The target is an arthropod vinculin, or possibly one domain of it: LKIIYLFIICIEVVPPRPPLPGSNIPPPRPPPPETDDEEEMFMHAPQPNQPIMMAAHGLHQEVRQWSSKDNEIIAAAKKMAILMGKLSGLVRGEGGNKRDLIACAKAIAEASQEVTRLAKELARECTDKRIRTNLLQVCERIPTIGTQLKILSTVKATMLGAQEILPTWEELILYGTEEDQEATDMLVGNAQNLMQSVKETVRAAECASIKIRTASGMKLRWVRRQPWYQY

The starting binder is a 78-residue miniprotein: KKKKKKKKKKIKKFIFKILKLLLDAYQDHSKKFIKVIKEAKDDGDDDDYEYAYDQGQQFIQFMINVVKLLIRFFKRNQ

Modelled complex:
Amino acid sequence: LKIIYLFIICIEVVPPRPPLPGSNIPPPRPPPPETDDEEEMFMHAPQPNQPIMMAAHGLHQEVRQWSSKDNEIIAAAKKMAILMGKLSGLVRGEGGNKRDLIACAKAIAEASQEVTRLAKELARECTDKRIRTNLLQVCERIPTIGTQLKILSTVKATMLGAQEILPTWEELILYGTEEDQEATDMLVGNAQNLMQSVKETVRAAECASIKIRTASGMKLRWVRRQPWYQY
Amino acid sequence: KKKKKKKKKKIKKFIFKILKLLLDAYQDHSKKFIKVIKEAKDDGDDDDYEYAYDQGQQFIQFMINVVKLLIRFFKRNQ
Repeated sequence: LKIIYLFIICIEVVPPRPPLPGSNIPPPRPPPPETDDEEEMFMHAPQPNQPIMMAAHGLHQEVRQWSSKDNEIIAAAKKMAILMGKLSGLVRGEGGNKRDLIACAKAIAEASQEVTRLAKELARECTDKRIRTNLLQVCERIPTIGTQLKILSTVKATMLGAQEILPTWEELILYGTEEDQEATDMLVGNAQNLMQSVKETVRAAECASIKIRTASGMKLRWVRRQPWYQY
Repeated sequence: KKKKKKKKKKIKKFIFKILKLLLDAYQDHSKKFIKVIKEAKDDGDDDDYEYAYDQGQQFIQFMINVVKLLIRFFKRNQ
């Protein structure tokens, strides 16, 4: 079982031989990893019974291809993926207490507001009406979903605290495990919606960044990270 | 017994916190909803109006679902 996990961790493949001499420059050396926390949290494939971690991993996969240097949307989205992964553990009763759960949800909501603010600023500078409209449409829901995350995390934290005071599992059954499961289901759906909306916003923001006004001071740099194992 | 009553008091405080969060979110949503409706009316865009209406209904249903969940939770806890 542990050997299977090591095999799944990551199979990084050295790319095929670079282009032949005289036609291309050899591939550039990969930069050092930008963050150890991001790499460690997402090294393992998420388990199917961890839908919030699966959602966080989905956003991570989208944003890992971009450098966060001079790109505040990517920086905020990477922060959201890490925080959502931490939220997954806190919801499952791992790695913290109920105050940490509420604080984590607040941090996610704040980062989501930053993504929304930047996306709207970019949209105002975008010269293509179709691309501008799409960017506005995908990012407009994010603040509401973030507010819902804070509410649902506080609800879940309340129910986790109540379960801690029940001395027997018979009292736990009577105490409303159905309500706890319903709160968890709502939180899972909300987290999935948030990660998907941010993912779509990142994609729309990249498209919009190609068609901004010449005099615009708004600059998001879209530089691909080159993980040295993927070539 | 005294610890259990003290913990029930803490749970009640968390419920009031949730109700305040819901109230704040409703007030903020109402402001945004009114703004969107005015902009759709000025533009004459029926599709923007239908989208804003749908978003408002989804938010209200979310609030109702949370309130119902809290009521059921408290009934079991009395």

The binder lays two helices against a largely helical surface of vinculin. In the middle of this site are the target's nonpolar I151, L152, V155 and M159, with polar T144 to one side and acidic E178, E179 and E182 to the other. All structures and binding effects here are computed, and none has been tested experimentally. Each variant is compared with the parent sequence, meaning the best design so far.

Looking at V66I, the predicted binding verdict is neutral. In the binder's second helix, V66 rests against the target's I151, and the longer isoleucine also reaches V155 and M186. But the pose shifts and the binder's R76 loses its salt bridge to the target's E178, which may offset the extra nonpolar contact. The parent sequence keeps valine.

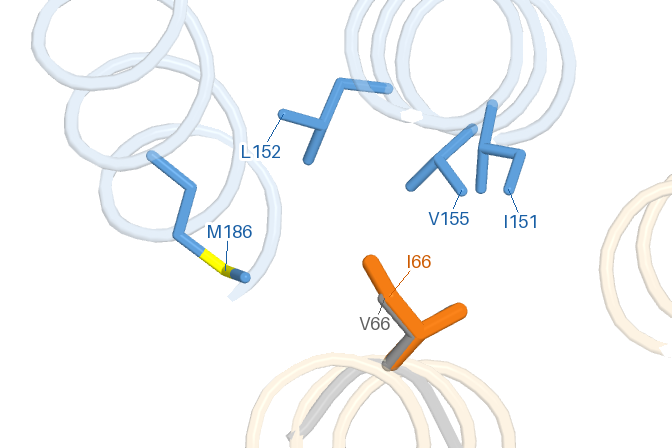
V66I near the target's I151, L152, V155 and M186, with the old side chain in gray, the new one in orange and target residues in blue. These views use one predicted model apiece and draw its polar contacts as dashes; a bond that most other predictions lack is treated as absent in the text.

Once I18V is introduced, the modeled interaction persists essentially unaltered. This first-helix position lies against the target's T154 and V155 with either side chain, so a slightly smaller branched residue seems to cover the patch adequately. With nothing gained, I18 stays.

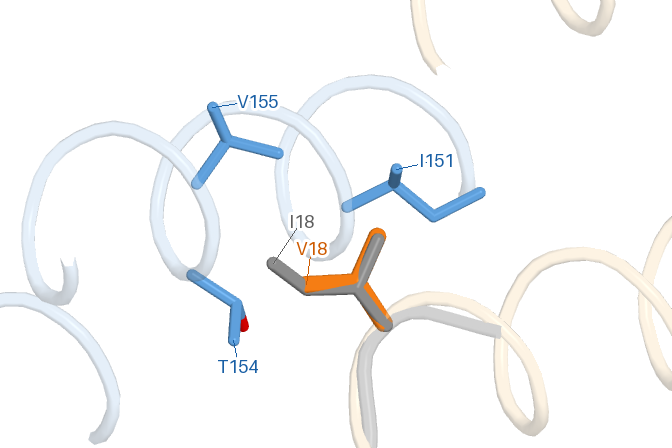
I18V beside the target's I151, T154 and V155.

Here F62R, N65S and R72F together lower predicted binding sharply, and the variant is dropped. All are in the second helix, where F62 lay against the target's Q148, I151, L152 and M186, N65 grazed M186, and R72 formed salt bridges with E179 and E182. The variant has no reliable pose, so its contacts are unknown. Putting a charge on a greasy patch and removing one from beside the glutamates are both plausible causes.

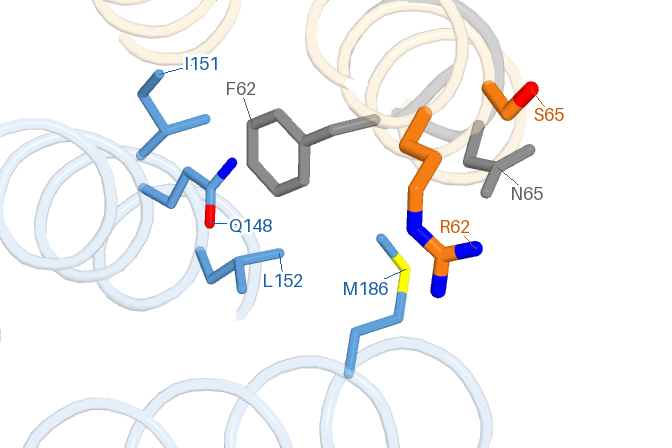
F62R and N65S laid onto the earlier pose, near the target's Q148, I151, L152 and M186.

For the R76H variant, predicted affinity relative to the parent sequence stays level. Near the binder's C-terminus, R76 pairs with the target's E178 and E179, while the shorter, mostly uncharged histidine only brushes T177 and E179. These salt bridges appear dispensable, perhaps because water competes well for charges at the edge of an interface. Arginine is retained.

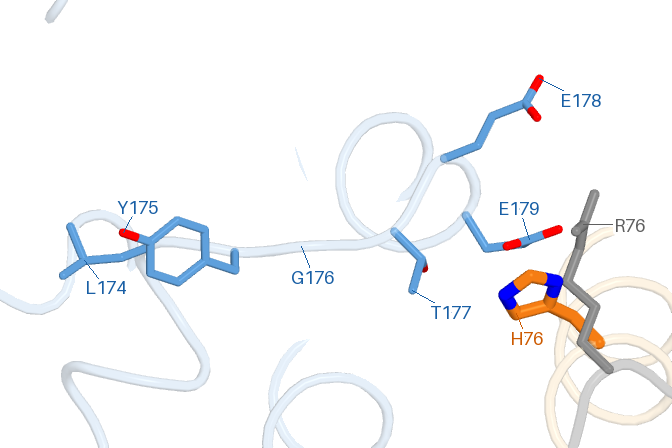
R76H next to the target's stretch from L174 to E179.

If I had to sum up the prediction for L69F with N77Q in a word, it'd be better. In the second helix, F69 keeps leucine's contacts with the target's E179, E182 and A183 and trades M159 for V155 and M186. Q77 gives up asparagine's hydrogen bond to the target's Y175. As the pose shifts, the binder's F14 settles against the target's V155 and M159. Fuller coverage of this nonpolar surface may explain the gain, though the replacements arrive together. Both enter the parent sequence.

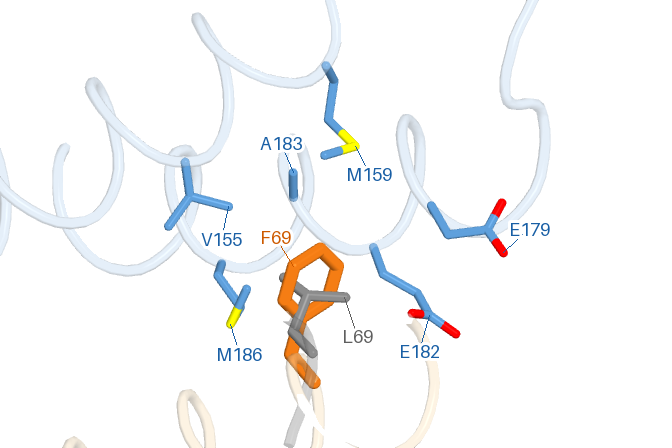
L69F among the target's V155, M159, E179, E182, A183 and M186.

Looking at D45E, Y51I and Q77M together, the computed verdict is unfavorable. E45, in the binder's loop, gains a salt bridge to the target's K129. In the second helix, I51 still touches the target's Q137 but loses tyrosine's hydrogen bond to its backbone, and M77 finds no lasting partner. The binder's F14 also slips off the target's V155 and M159. The new ion pair apparently cannot cover these losses, and none of the replacements is kept.

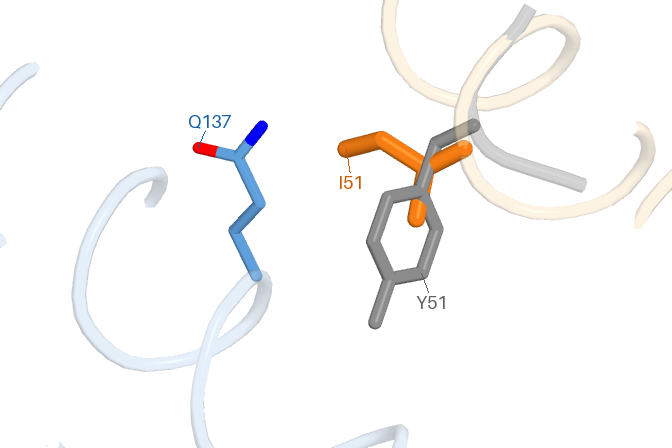
Y51I beside the target's Q137.

Once D47T, F73Y and R76E are introduced, the predicted interaction weakens greatly. Along the second helix, position 47 still only skims the target's Q137, and Y73 meets M159 and E179 as phenylalanine did. E76, however, replaces salt bridges to the target's E178, E179 and E182 with a negative charge close to E179. Since histidine was tolerated here, repulsion is a likelier culprit than the missing bridges, though the other replacements may contribute. The parent sequence stands.

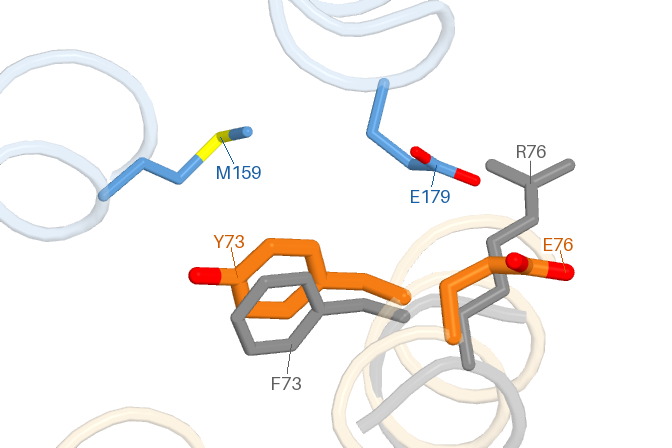
R76E and F73Y near the target's M159 and E179.

Here K32R raises predicted binding. In the first helix, lysine hardly reaches the target's P143, whereas arginine hydrogen-bonds to both T144 and the backbone of E140. Its broad guanidinium group can serve several acceptors at once, which probably suits this polar patch. The pose adjusts, and the binder's H29 also forms a hydrogen bond to the target's T144. R32 is carried forward.

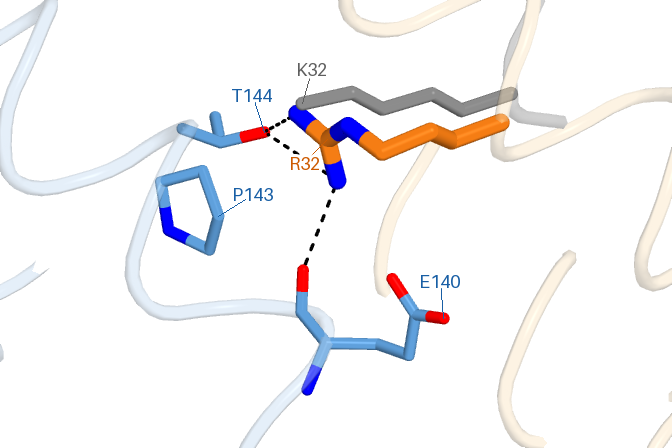
K32R with the target's E140, P143 and T144.

For the variant with F16Y and L21I, both in the first helix, modeled affinity falls steeply. Y16 loses phenylalanine's contact with the target's I3, and I21 meets T154 where leucine met I151. The binder's H29 and R32 also lose their hydrogen bonds to the target's T144 and E140 backbone, respectively. An added hydroxyl or a branch nearer the backbone may be enough to reseat the helix. Neither replacement is kept.

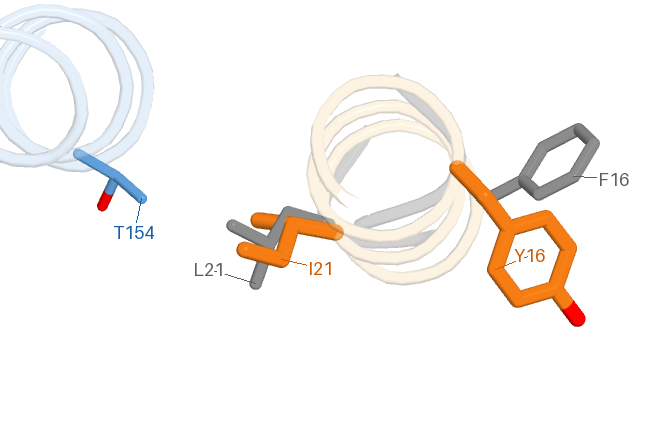
L21I and F16Y, shown with the target's T154.

In a word, the prediction for K7R, Y51F and F62W is better. In the first helix, R7 lies along the target's I165 and L166, where lysine only grazed L174. In the second, F51 gives up the hydrogen bond to the target's Q137 backbone but spreads across Q137, E140 and R141, while W62 keeps phenylalanine's partners Q148, I151 and L152. The binder's D47 also gains a hydrogen bond to the target's Q137. Broader contact may be the benefit, but no single replacement can claim it. All three join the parent sequence.

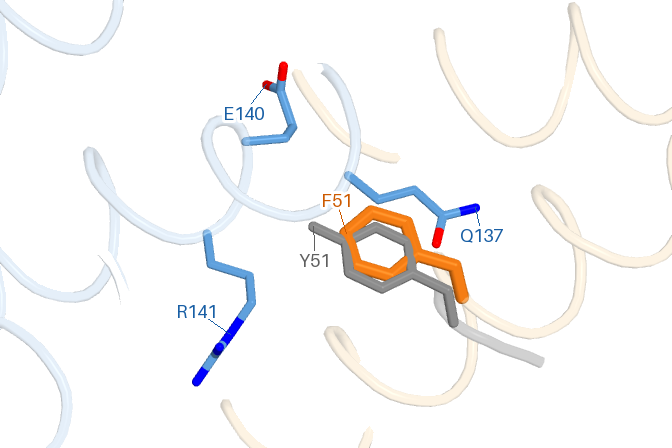
Y51F against the target's Q137, E140 and R141.

Looking at H29K with F59H, the predicted verdict is strongly unfavorable, and the pair is discarded. H29 in the first helix and F59 in the second both touched the target's T144, with H29 also hydrogen-bonding to it. The binder now takes a different pose, in which K29 has no steady partner and H59 lies against the target's R141 and I145. Losing both contacts with T144 may be what unseats it.

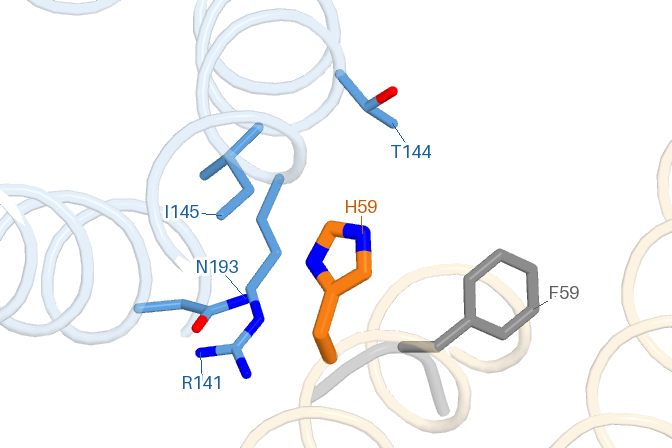
F59H near the target's R141, T144, I145 and N193.

Once F59H is introduced alone, the modeled interaction weakens drastically. Histidine still touches the target's T144 and adds R141, yet the binder again adopts a different pose. This replacement is therefore enough to cause a large predicted loss without H29K. The position seems to need phenylalanine's larger, nonpolar ring, and F59 stays.

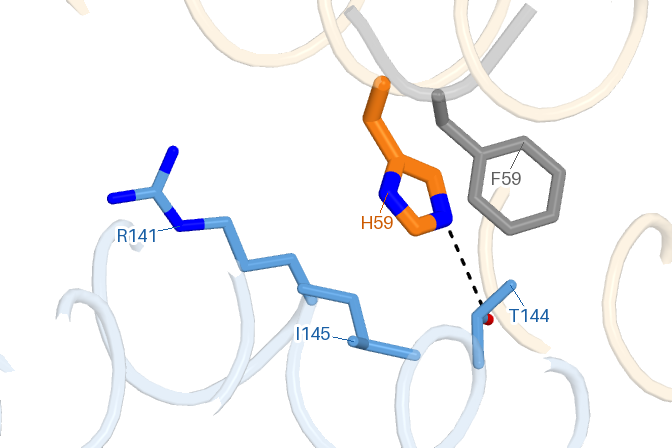
F59H with the target's R141, T144 and I145.

Here Q55D combined with F59H lowers predicted binding by a wide margin. In the second helix, D55 turns glutamine's contact with the target's R141 into a salt bridge, while H59 leaves T144 for R141 and I145 in a changed pose. The complementary charge does not rescue H59, and its own worth remains unknown. Both replacements are set aside.

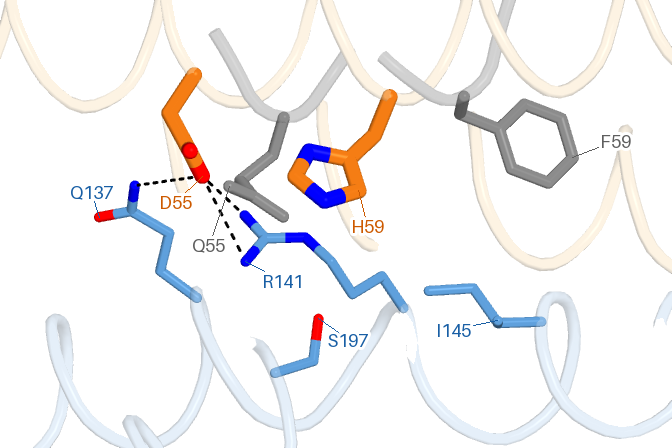
F59H and Q55D near the target's Q137, R141, I145 and S197.

For the V36L variant, predicted affinity falls a long way. V36, in the first helix, has no steady contact with vinculin, while leucine reaches the target's L136, Q137 and E140. But the pose shifts, and the binder's F14 loses the target's V155, T158 and M159. Extra bulk at one end of the helix may lever the other end off its nonpolar patch. Valine remains.

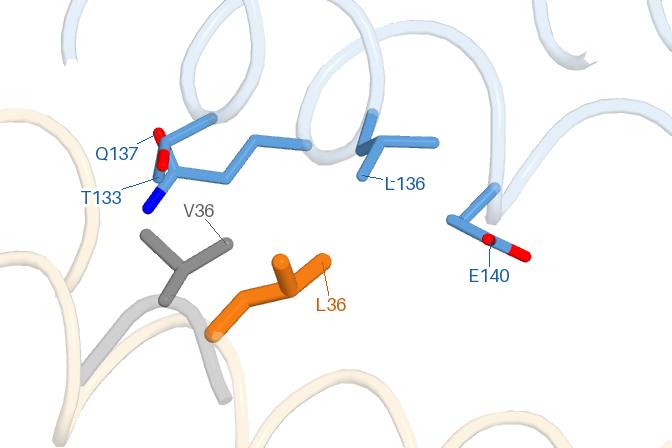
V36L beside the target's T133, L136, Q137 and E140.

If I had to sum up the computed effect of Q77N, it'd be neutral. Restoring the original asparagine leaves only glancing contacts, with the target's Y175 and E179 in place of L166 and Y175. This suggests that L69F supplied the earlier joint gain, although the surrounding sequence has since changed. The parent sequence keeps Q77.

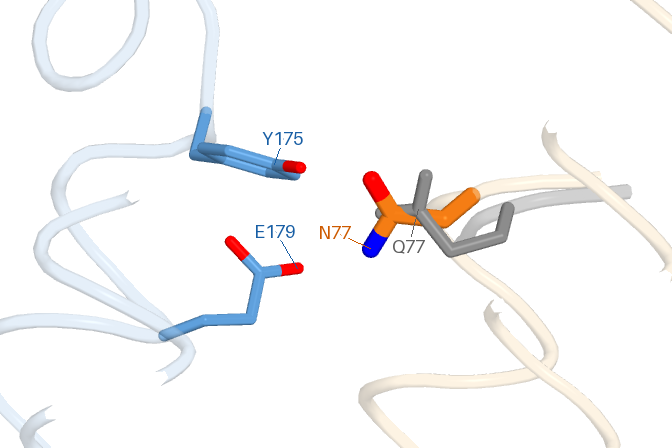
Q77N near the target's Y175 and E179.

Looking at Q55F, the predicted verdict is neutral. The ring keeps glutamine's contact with the target's R141 and adds E140, and the binder's D43 and D54 gain salt bridges to the target's K129 and R141. Meanwhile, the binder's F33 and F51 lose the target's E140, and D47 loses its hydrogen bond to Q137. This looks like an even trade, and Q55 stays.

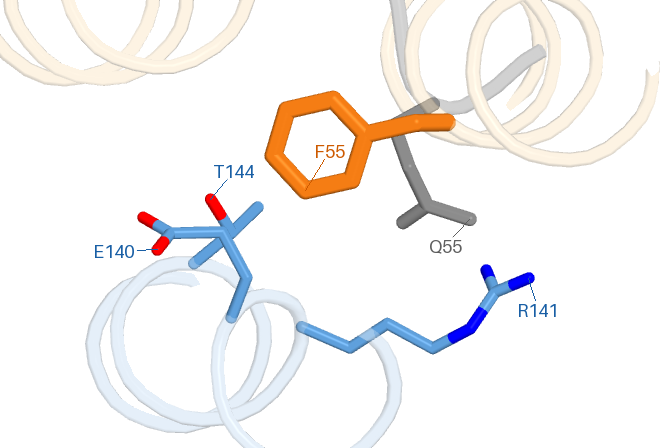
Q55F with the target's E140, R141 and T144.

Once K3A and I71G are introduced, the modeled interaction persists much as before. Neither position, in the first and second helix respectively, contacts vinculin steadily before or after, which probably explains the tolerance. The binder's F69 does lose contact with the target's M159, and glycine generally destabilizes helices. Neither replacement is adopted.

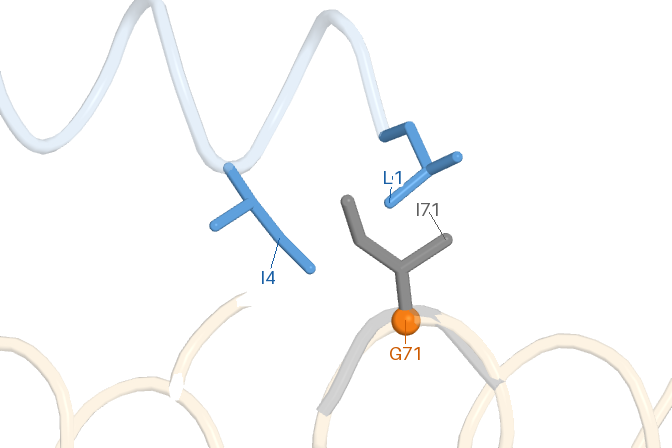
I71G, shown with the target's L1 and I4.

The best design overall carries K7R, K32R, Y51F, F62W, L69F and N77Q. It is predicted to bind far better than the starting binder, with a confidently modeled interface: KKKKKKRKKKIKKFIFKILKLLLDAYQDHSKRFIKVIKEAKDDGDDDDYEFAYDQGQQFIQWMINVVKFLIRFFKRQQ

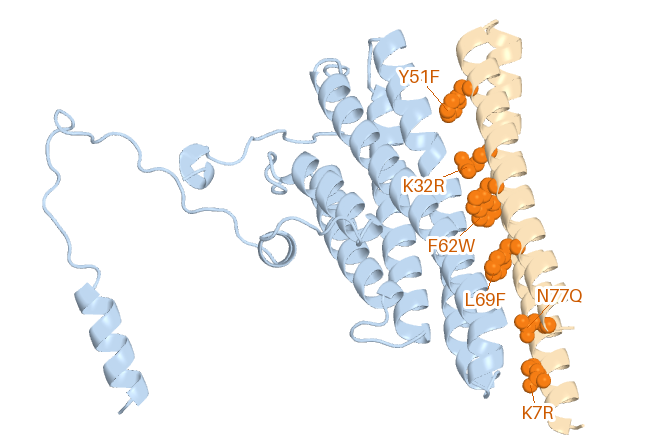
The final complex, with the target in pale blue, the binder in pale orange and the side chains that differ from the start as orange spheres.

The predictions favor a binder that covers the target's I151, L152, V155 and M159 with nonpolar side chains. That means aromatic rings at binder positions 14, 62, 69 and 73, leucines at 21 and 22, and isoleucine or valine at 18. Around the target's T144, they favor phenylalanine at binder position 59 and hydrogen bonding from H29 and R32. The binder's F51 covers the target's Q137, E140 and R141, and R7 reaches I165 and L166, though both were only tested alongside other replacements.

At the edges, the best model pairs the binder's D45 with the target's K129, and R72 and R76 with its glutamate cluster, although histidine also serves at 76. The clearest things to avoid are histidine at binder position 59 and leucine at 36. Combined replacements also warn against a charge at 62, an acid at 76, and pairing F16Y with L21I. In these models, a new contact is worth little when it comes at the expense of the binder's seating on the nonpolar center of the site.